The target, a DNA primase from Alphaproteobacteria: MTTDTLPARHIYFVAVNAACLANLPRLLAAWLPDGRRIGREWVARNPTRADRRPGSFKINLATGRWADFATGDSGGDPVSLYAYLNGVSQGEAARELIETWGMK

The starting design, a 92-residue minibinder: SNLTPDERERLRRHGLQLRIAFRMIARTARRTLGQDIDVDEYTGLDLARMDFAAFRERARAQFERLKERFRGEPDFVRIIDEYYRAFLPLIA

Folding the sequences together gives this model.
Amino acid sequence: MTTDTLPARHIYFVAVNAACLANLPRLLAAWLPDGRRIGREWVARNPTRADRRPGSFKINLATGRWADFATGDSGGDPVSLYAYLNGVSQGEAARELIETWGMK
Amino acid sequence: SNLTPDERERLRRHGLQLRIAFRMIARTARRTLGQDIDVDEYTGLDLARMDFAAFRERARAQFERLKERFRGEPDFVRIIDEYYRAFLPLIA
């Protein structure tokens, strides 16, 4: 768990997620380079499993909600997506998004 | 090299981008091939002794080295190459 209090941590993640949403197609092109925008979604293989074809792993470009419809894995925002893809905590994901990806 | 402090910090961020790319590739290798990639082996570069051109060439070489290691896995080689092509704009 992060060192932030719940209200301060909530505000922090809201801000990072908002910055990610404003840049989401560019971020997804880097994180899921096999994916494509189809309508309002980025559709890709799920790189955390033996997924041979894009189609079941989808990210909503307006909201950042994401799901793998083959496994039921899901999350509500780009910070959780980054954490999922990288195998890191959401606190570490937020820190990397700010420091390395410029999401501030 | 004679990079300014701002350029030195930018190069440090490029090094982090290389590490993130290899971390994502390593997670894929573990999940899809059951194989471990030591991310530090490929990304532990001596950035203090590099300029941007040297970094770009060394990064390219590490992706090529990883592709050579996995040459018997053509689907995975394609995945490595996809991450390399996505990495290049991040260090432009």
């Amino acid at each position: 768990m992060t060192t932030d209090t719940l209200p301060a941590r909530h505000i922090y993640f809201v801000a990072v997620n908002a910055a990610c949403l404003a840049n989401l197609p560019r971020l997804l092109a880097a994180w899921l380079p096999d994916g494509r925008r189809i309508g309002r979604e980025w559709v890709a293989r799920n790189p955390t499993r033996a997924d041979r074809r894009p189609g079941s792993f989808k990210i909503n470009l307006a909201t950042g909600r994401w799901a793998d419809f083959a496994t039921g894995d899901s999350g509500g925002d780009p910070v959780s997506l980054y954490a999922y893809l990288n195998g890191v905590s959401q606190g570490e994901a937020a820190r990397e998004l700010i420091e390395t990806w410029g999401m501030k | 090299s004679n990079l300014t402090p701002d350029e030195r910090e930018r190069l440090r961020r490029h090094g982090l981008q290389l590490r993130i790319a290899f971390r994502m590739i390593a997670r894929t290798a573990r999940r899809t091939l059951g194989q471990d990639i030591d991310v530090d082996e490929y990304t532990g570069l001596d950035l203090a002794r590099m300029d941007f051109a040297a970094f770009r060439e060394r990064a390219r070489a590490q992706f090529e080295r990883l592709k050579e290691r996995f040459r018997g896995e053509p689907d995975f080689v394609r995945i490595i190459d996809e991450y390399y092509r996505a990495f290049l704009p991040l260090i432009a």

The site on the target combines helical stretches around Trp31, Asn86 and Trp101 with loops carrying Pro33 and Arg45 through Asp51. The binder faces it with helices 1 and 4. All structures and binding changes here come from computer prediction, not measurement. Each trial makes substitutions in the best binder so far, called the template.

Problem: Would ordering lysine in place of Leu90 give me a better binder than I have now?

Solution: No, the prediction is a far worse binder. Leu90, on helix 4, rests against the target's Ala30 and Trp101. A charged side chain probably suits this nonpolar patch poorly, though the variant cannot be placed reliably on the target.

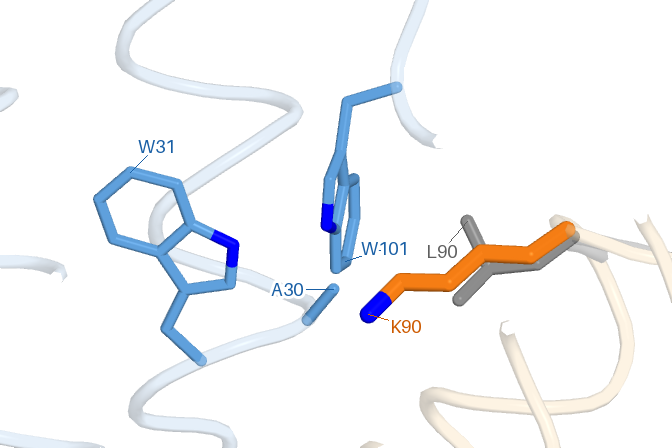
Lysine (orange) in place of Leu90 (gray), overlaid on the template's pose, with target Ala30, Trp31 and Trp101 (blue). Only one of the repeated predictions is pictured each time, with dashes for its possible hydrogen bonds; a bond that most other predictions lack is treated as absent in the text.

Problem: Does lysine in place of Arg23 do anything to binding at all?

Solution: Yes, it greatly weakens predicted binding. Arg23, on helix 1, hydrogen-bonds to target Asn86 and forms a salt bridge with Glu96. Lysine keeps the charge but may be unable to serve both partners as arginine's branched tip does. The variant's pose is uncertain.

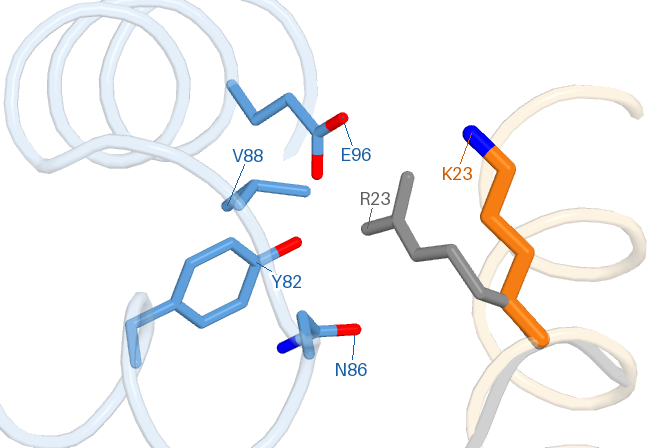
Lysine in place of Arg23, overlaid on the template's pose, with target Asn86 and Glu96.

Problem: Is binding impaired by tyrosine in place of Glu82 together with isoleucine in place of Tyr83?

Solution: Yes, modelled binding is impaired. On helix 4, the new tyrosine reaches target Pro47 but gives up the salt bridge to Arg45. Isoleucine loses Tyr83's hydrogen bond to the target's Trp31 backbone and its contact with Pro33. Binder Arg23 also lets go of target Asn86. Neither substitution can be blamed alone.

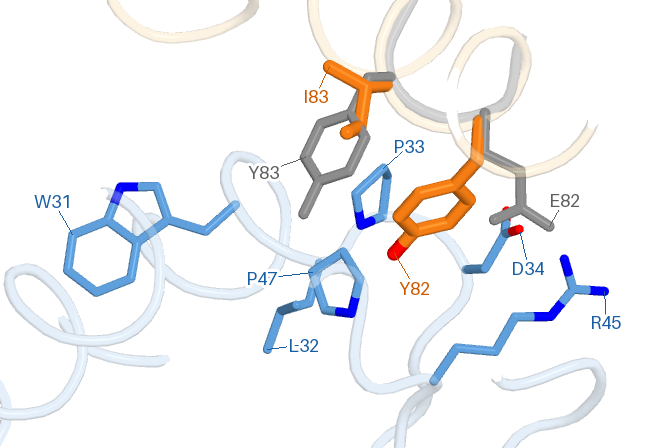
Tyrosine in place of Glu82 and isoleucine in place of Tyr83, with the template overlaid on the new pose near target Trp31, Pro33, Arg45 and Pro47.

Problem: Does serine in place of Arg27 undermine what the template already does well?

Solution: Yes, it severely undermines predicted binding. From helix 1, Arg27 lies against target Thr48, Asn86 and Gly87 and hydrogen-bonds to the backbone of Tyr84 and Leu85. Serine only grazes Thr48 and Leu85, and seems too short for the job.

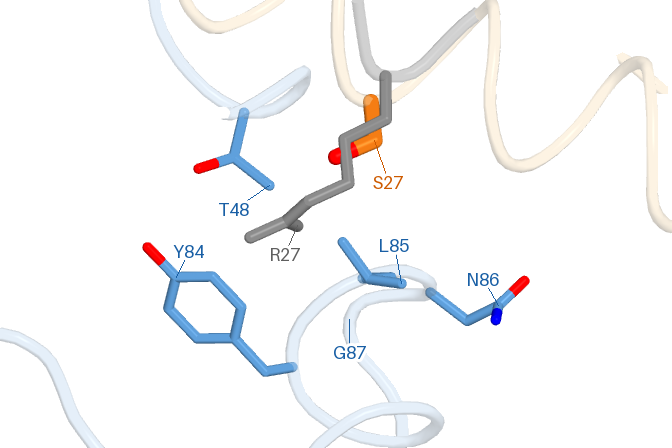
Serine in place of Arg27, with target Thr48 and Tyr84 through Gly87.

Problem: Is valine in place of Asp75 an improvement or a regression?

Solution: Neither; it is computed to perform on par, and the template stays. Asp75, on helix 4, only brushes target Arg52, and valine finds no lasting partner, suggesting a peripheral position.

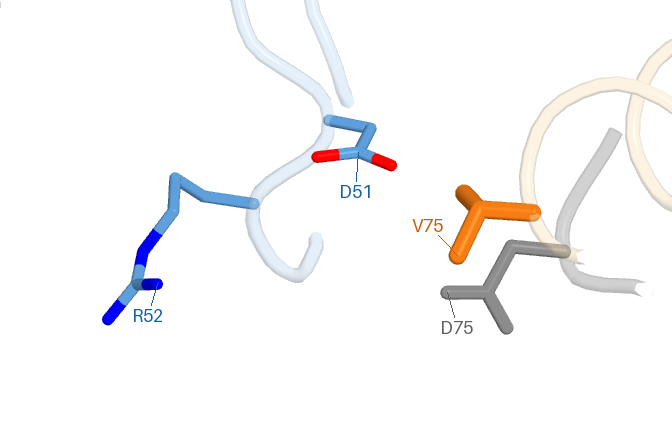
Valine in place of Asp75, with target Asp51 and Arg52.

Problem: With tyrosine in place of Glu82 and lysine in place of Ala86, does the binder hold on more tightly?

Solution: Seemingly not; its predicted grip loosens sharply, and no reliable pose emerges. In the template, Glu82 pairs with target Arg45, while Ala86, a turn along helix 4, nestles against target Ala30 and Pro33. Lysine may crowd that spot, but this trial does not separate the substitutions.

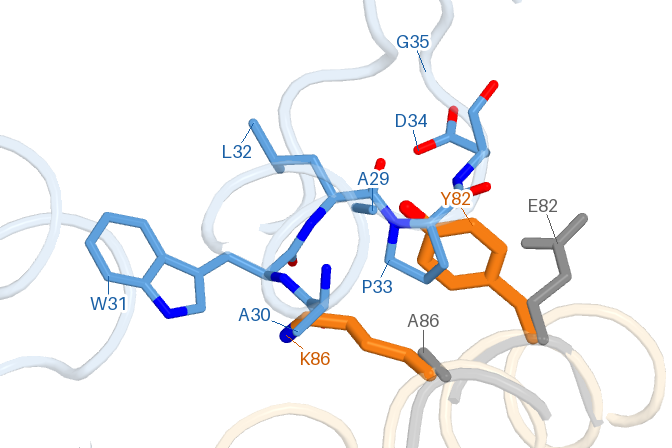
Tyrosine in place of Glu82 and lysine in place of Ala86, overlaid on the template's pose, with target Ala30, Pro33 and Asp34.

Problem: Would ordering alanine in place of Arg78 give me a better binder?

Solution: No, a far worse one is expected. Arg78, on helix 4, sits near the like charge of target Arg45, so removing it might seem helpful. Alanine makes no stable contact, and the contacts do not explain the loss.

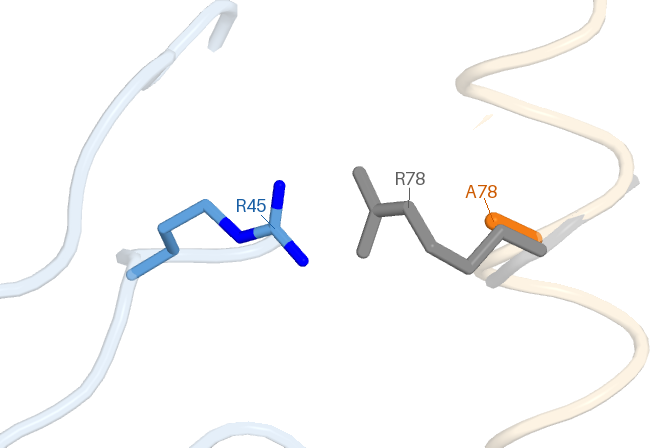
Alanine in place of Arg78, with target Arg45.

Problem: Does alanine in place of Glu82 do anything to binding?

Solution: Yes, it strengthens predicted binding, and this variant becomes the template. Alanine keeps the contact with target Pro33 but loses Asp34 and the salt bridge to Arg45. Removing a negative charge beside Asp34 may outweigh that bridge. The earlier tyrosine also removed the charge, but was bulkier and never tried alone.

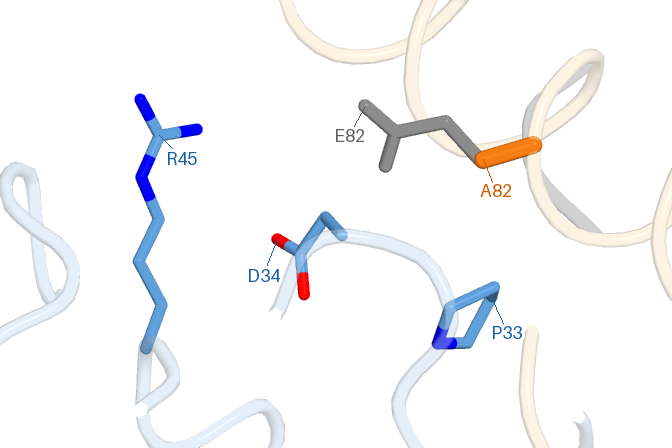
Alanine in place of Glu82, with target Pro33, Asp34 and Arg45.

Problem: Is binding impaired by valine in place of Ala86?

Solution: Yes, computed binding is badly impaired. Ala86 now touches target Pro33, and valine reaches Ala30 as well. Despite the added contact, its branched side chain may be too bulky where helix 4 approaches the target.

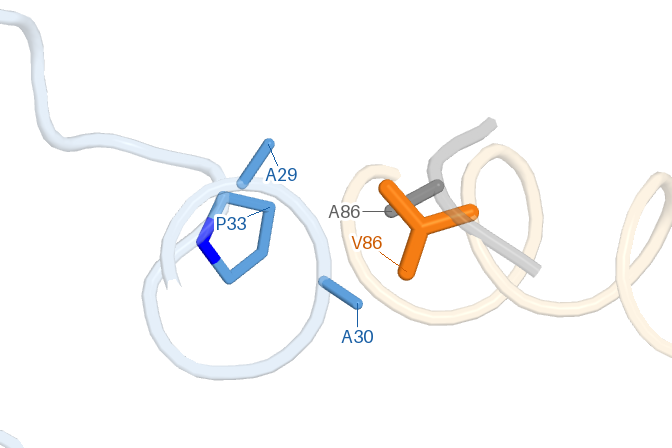
Valine in place of Ala86, with target Ala29, Ala30 and Pro33.

Problem: Does alanine in place of Thr32 undermine what the template does well?

Solution: No, it keeps pace in the prediction, and the template is unchanged. Either side chain at this helix 1 position meets target Ala50, so threonine's hydroxyl appears dispensable.

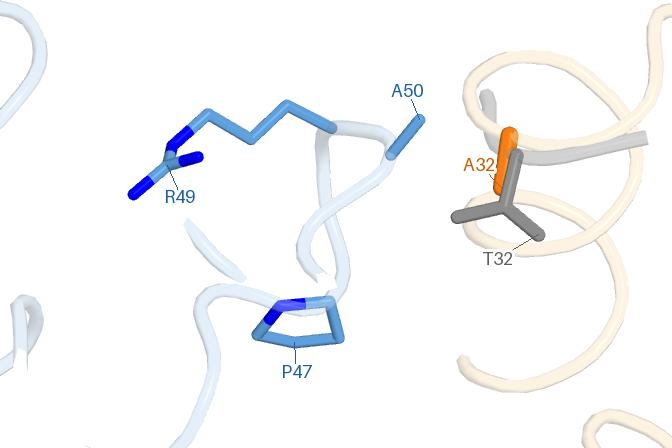
Alanine in place of Thr32, with target Pro47, Arg49 and Ala50.

Problem: Is threonine in place of Leu16, with aspartate in place of Tyr83, an improvement or a regression?

Solution: A large predicted regression, with no dependable pose. Leu16, on helix 1, only skims target Thr100, whereas Tyr83 leans on target Pro33 and hydrogen-bonds to the Trp31 backbone. Losing the tyrosine is a plausible cause, consistent with the isoleucine trial, but neither trial isolates it.

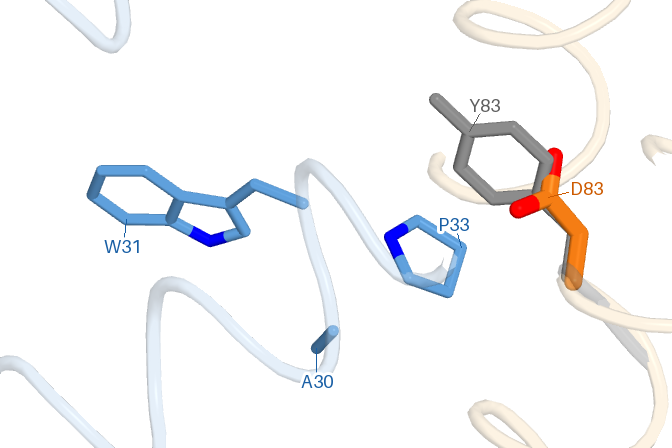
Aspartate in place of Tyr83, overlaid on the template's pose, with target Ala30, Trp31 and Pro33.

Problem: With glycine in place of Gln17, does the binder hold on more tightly?

Solution: Seemingly not; its modelled grip is far looser. Gln17 hydrogen-bonds to the target's Thr100 backbone and lies against Thr100 and Trp101. Glycine retains only a faint touch on Thr100, and its flexibility may also destabilize helix 1.

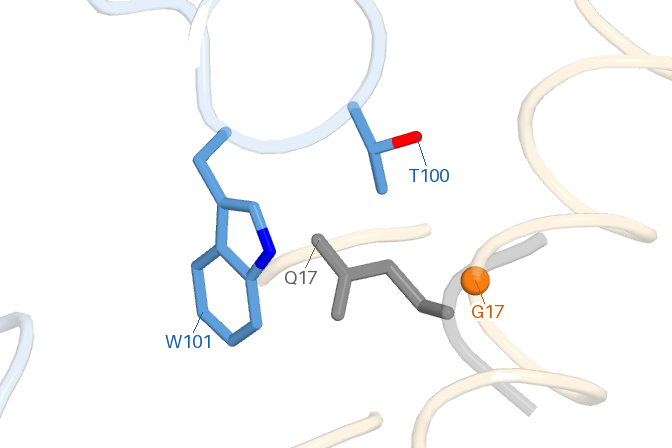
Glycine in place of Gln17, with target Thr100 and Trp101.

Problem: Would ordering histidine in place of Arg27 and tryptophan in place of Arg31 give me a better binder?

Solution: No, it is predicted to be far worse. On helix 1, histidine keeps target Thr48 but loses Asn86 and the backbone hydrogen bonds to Tyr84 and Leu85. Tryptophan keeps Thr48 and adds target Arg49. The earlier serine result suggests that losing Arg27 could be enough to explain the drop.

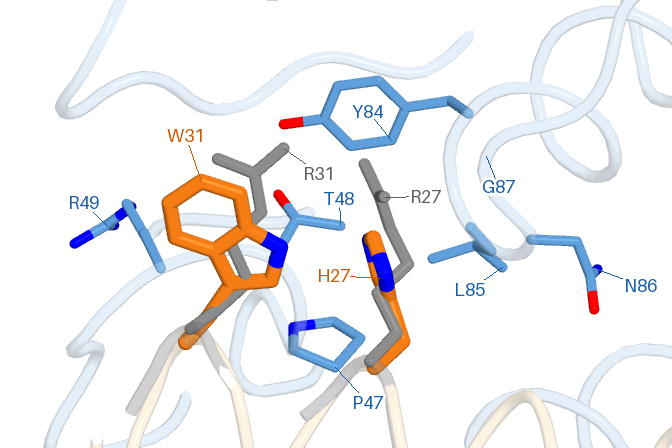
Histidine in place of Arg27 and tryptophan in place of Arg31, with target Thr48, Arg49, Tyr84, Leu85 and Asn86.

Problem: Does histidine in place of Ile20 do anything to binding at all?

Solution: Yes, it greatly strengthens predicted binding and is carried into the template. Ile20, on helix 1, touches target Thr100. Histidine instead settles among the target's Trp31, Tyr82 and Trp101 and hydrogen-bonds to Asn86. A flat ring with polar nitrogens seems well matched to this aromatic pocket with its polar edge. Nearby, binder Arg12 gains a salt bridge to target Glu99 and binder Arg13 engages Glu99 and Thr100, while the binder's Gln17 and Met24 shed some packing.

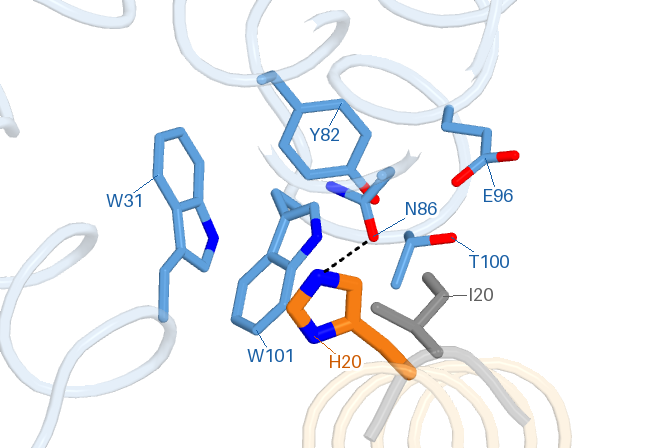
Histidine in place of Ile20, with target Trp31, Tyr82, Asn86, Thr100 and Trp101.

Problem: Is binding impaired by isoleucine in place of Arg13 together with alanine in place of Arg31?

Solution: Not at all; computed binding is enhanced, and both helix 1 substitutions enter the template. Isoleucine loses Arg13's hydrogen bond to the target's Glu99 backbone and scarcely reaches Glu99 or Thr100. Alanine meets target Thr48 and Arg49, as Arg31 does. Less positive charge near Arg49 might help, but the contacts show no clear cause, and neither substitution earns the credit alone.

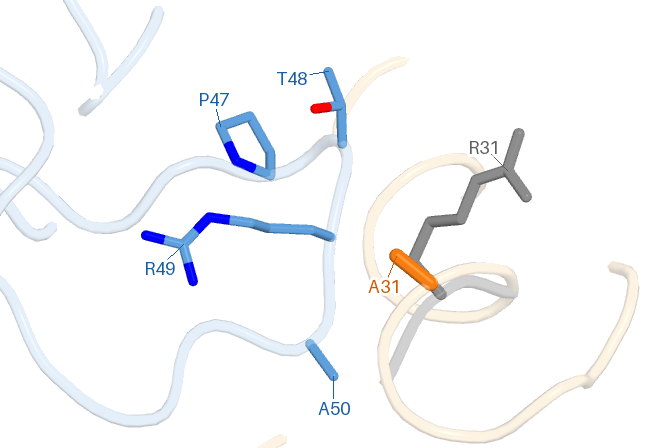
Alanine in place of Arg31, with target Thr48 and Arg49.

Problem: Does valine in place of Ala31 undermine what the template does well?

Solution: No, it is expected to keep pace, and alanine stays. Both rest on target Thr48 and Arg49, so this loop seems to tolerate a little more bulk without rewarding it.

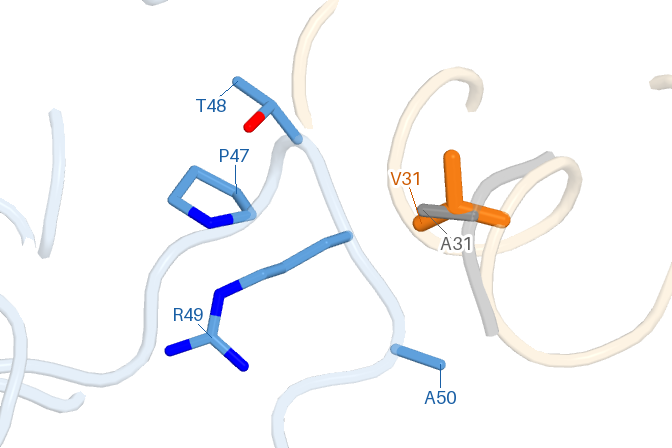
Valine in place of Ala31, with target Pro47 through Ala50.

Problem: Is valine in place of Met24, with arginine in place of Ala31, an improvement or a regression?

Solution: A large regression in predicted binding. Met24, on helix 1, spans target Pro47 and Leu85, while valine reaches only Pro47. Arginine keeps target Thr48 but loses Arg49, and binder Arg12 loses its salt bridge to target Glu99. Shorter reach and charge repulsion may both contribute.

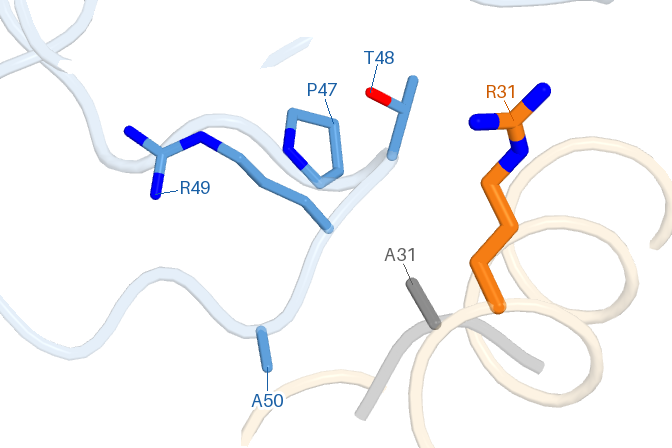
Arginine in place of Ala31, with target Pro47 through Ala50.

The best design overall is predicted to bind far better than the start. It has isoleucine in place of Arg13, histidine in place of Ile20, and alanine in place of both Arg31 and Glu82.

Its sequence: SNLTPDERERLRIHGLQLRHAFRMIARTARATLGQDIDVDEYTGLDLARMDFAAFRERARAQFERLKERFRGEPDFVRIIDAYYRAFLPLIA

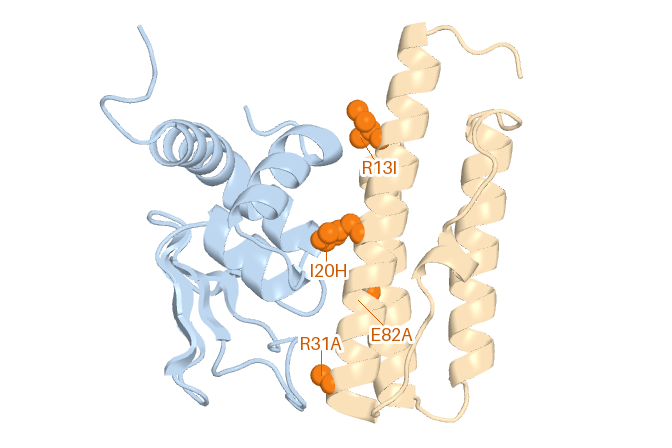
The whole final complex, with the target pale blue, the binder pale orange and side chains that differ from the start as orange spheres.

Against this target, the predictions favor a helix 1 that sets His20 in the target's aromatic pocket, flanked by long polar side chains: Gln17 for the target's Thr100 backbone, Arg23 for its Asn86 and Glu96, and Arg27 for its backbone around Leu85. Binder Met24 adds nonpolar reach, and a small nonpolar residue suits position 31, though the gain with alanine is seen only alongside Ile13. On helix 4, they favor alanine at 82 and 86 against target Pro33, tyrosine at 83 for the target's Trp31 backbone, and leucine at 90 against its Trp101. The support for binder Met24 and Tyr83 comes from contacts and paired substitutions only.

In the binder, the predictions argue against shortening Gln17 or Arg27, putting lysine at 23 or 90, enlarging Ala86, and trimming Arg78 to alanine. They appear to reward the right shape and hydrogen-bonding reach more than simply adding contacts or keeping every salt bridge.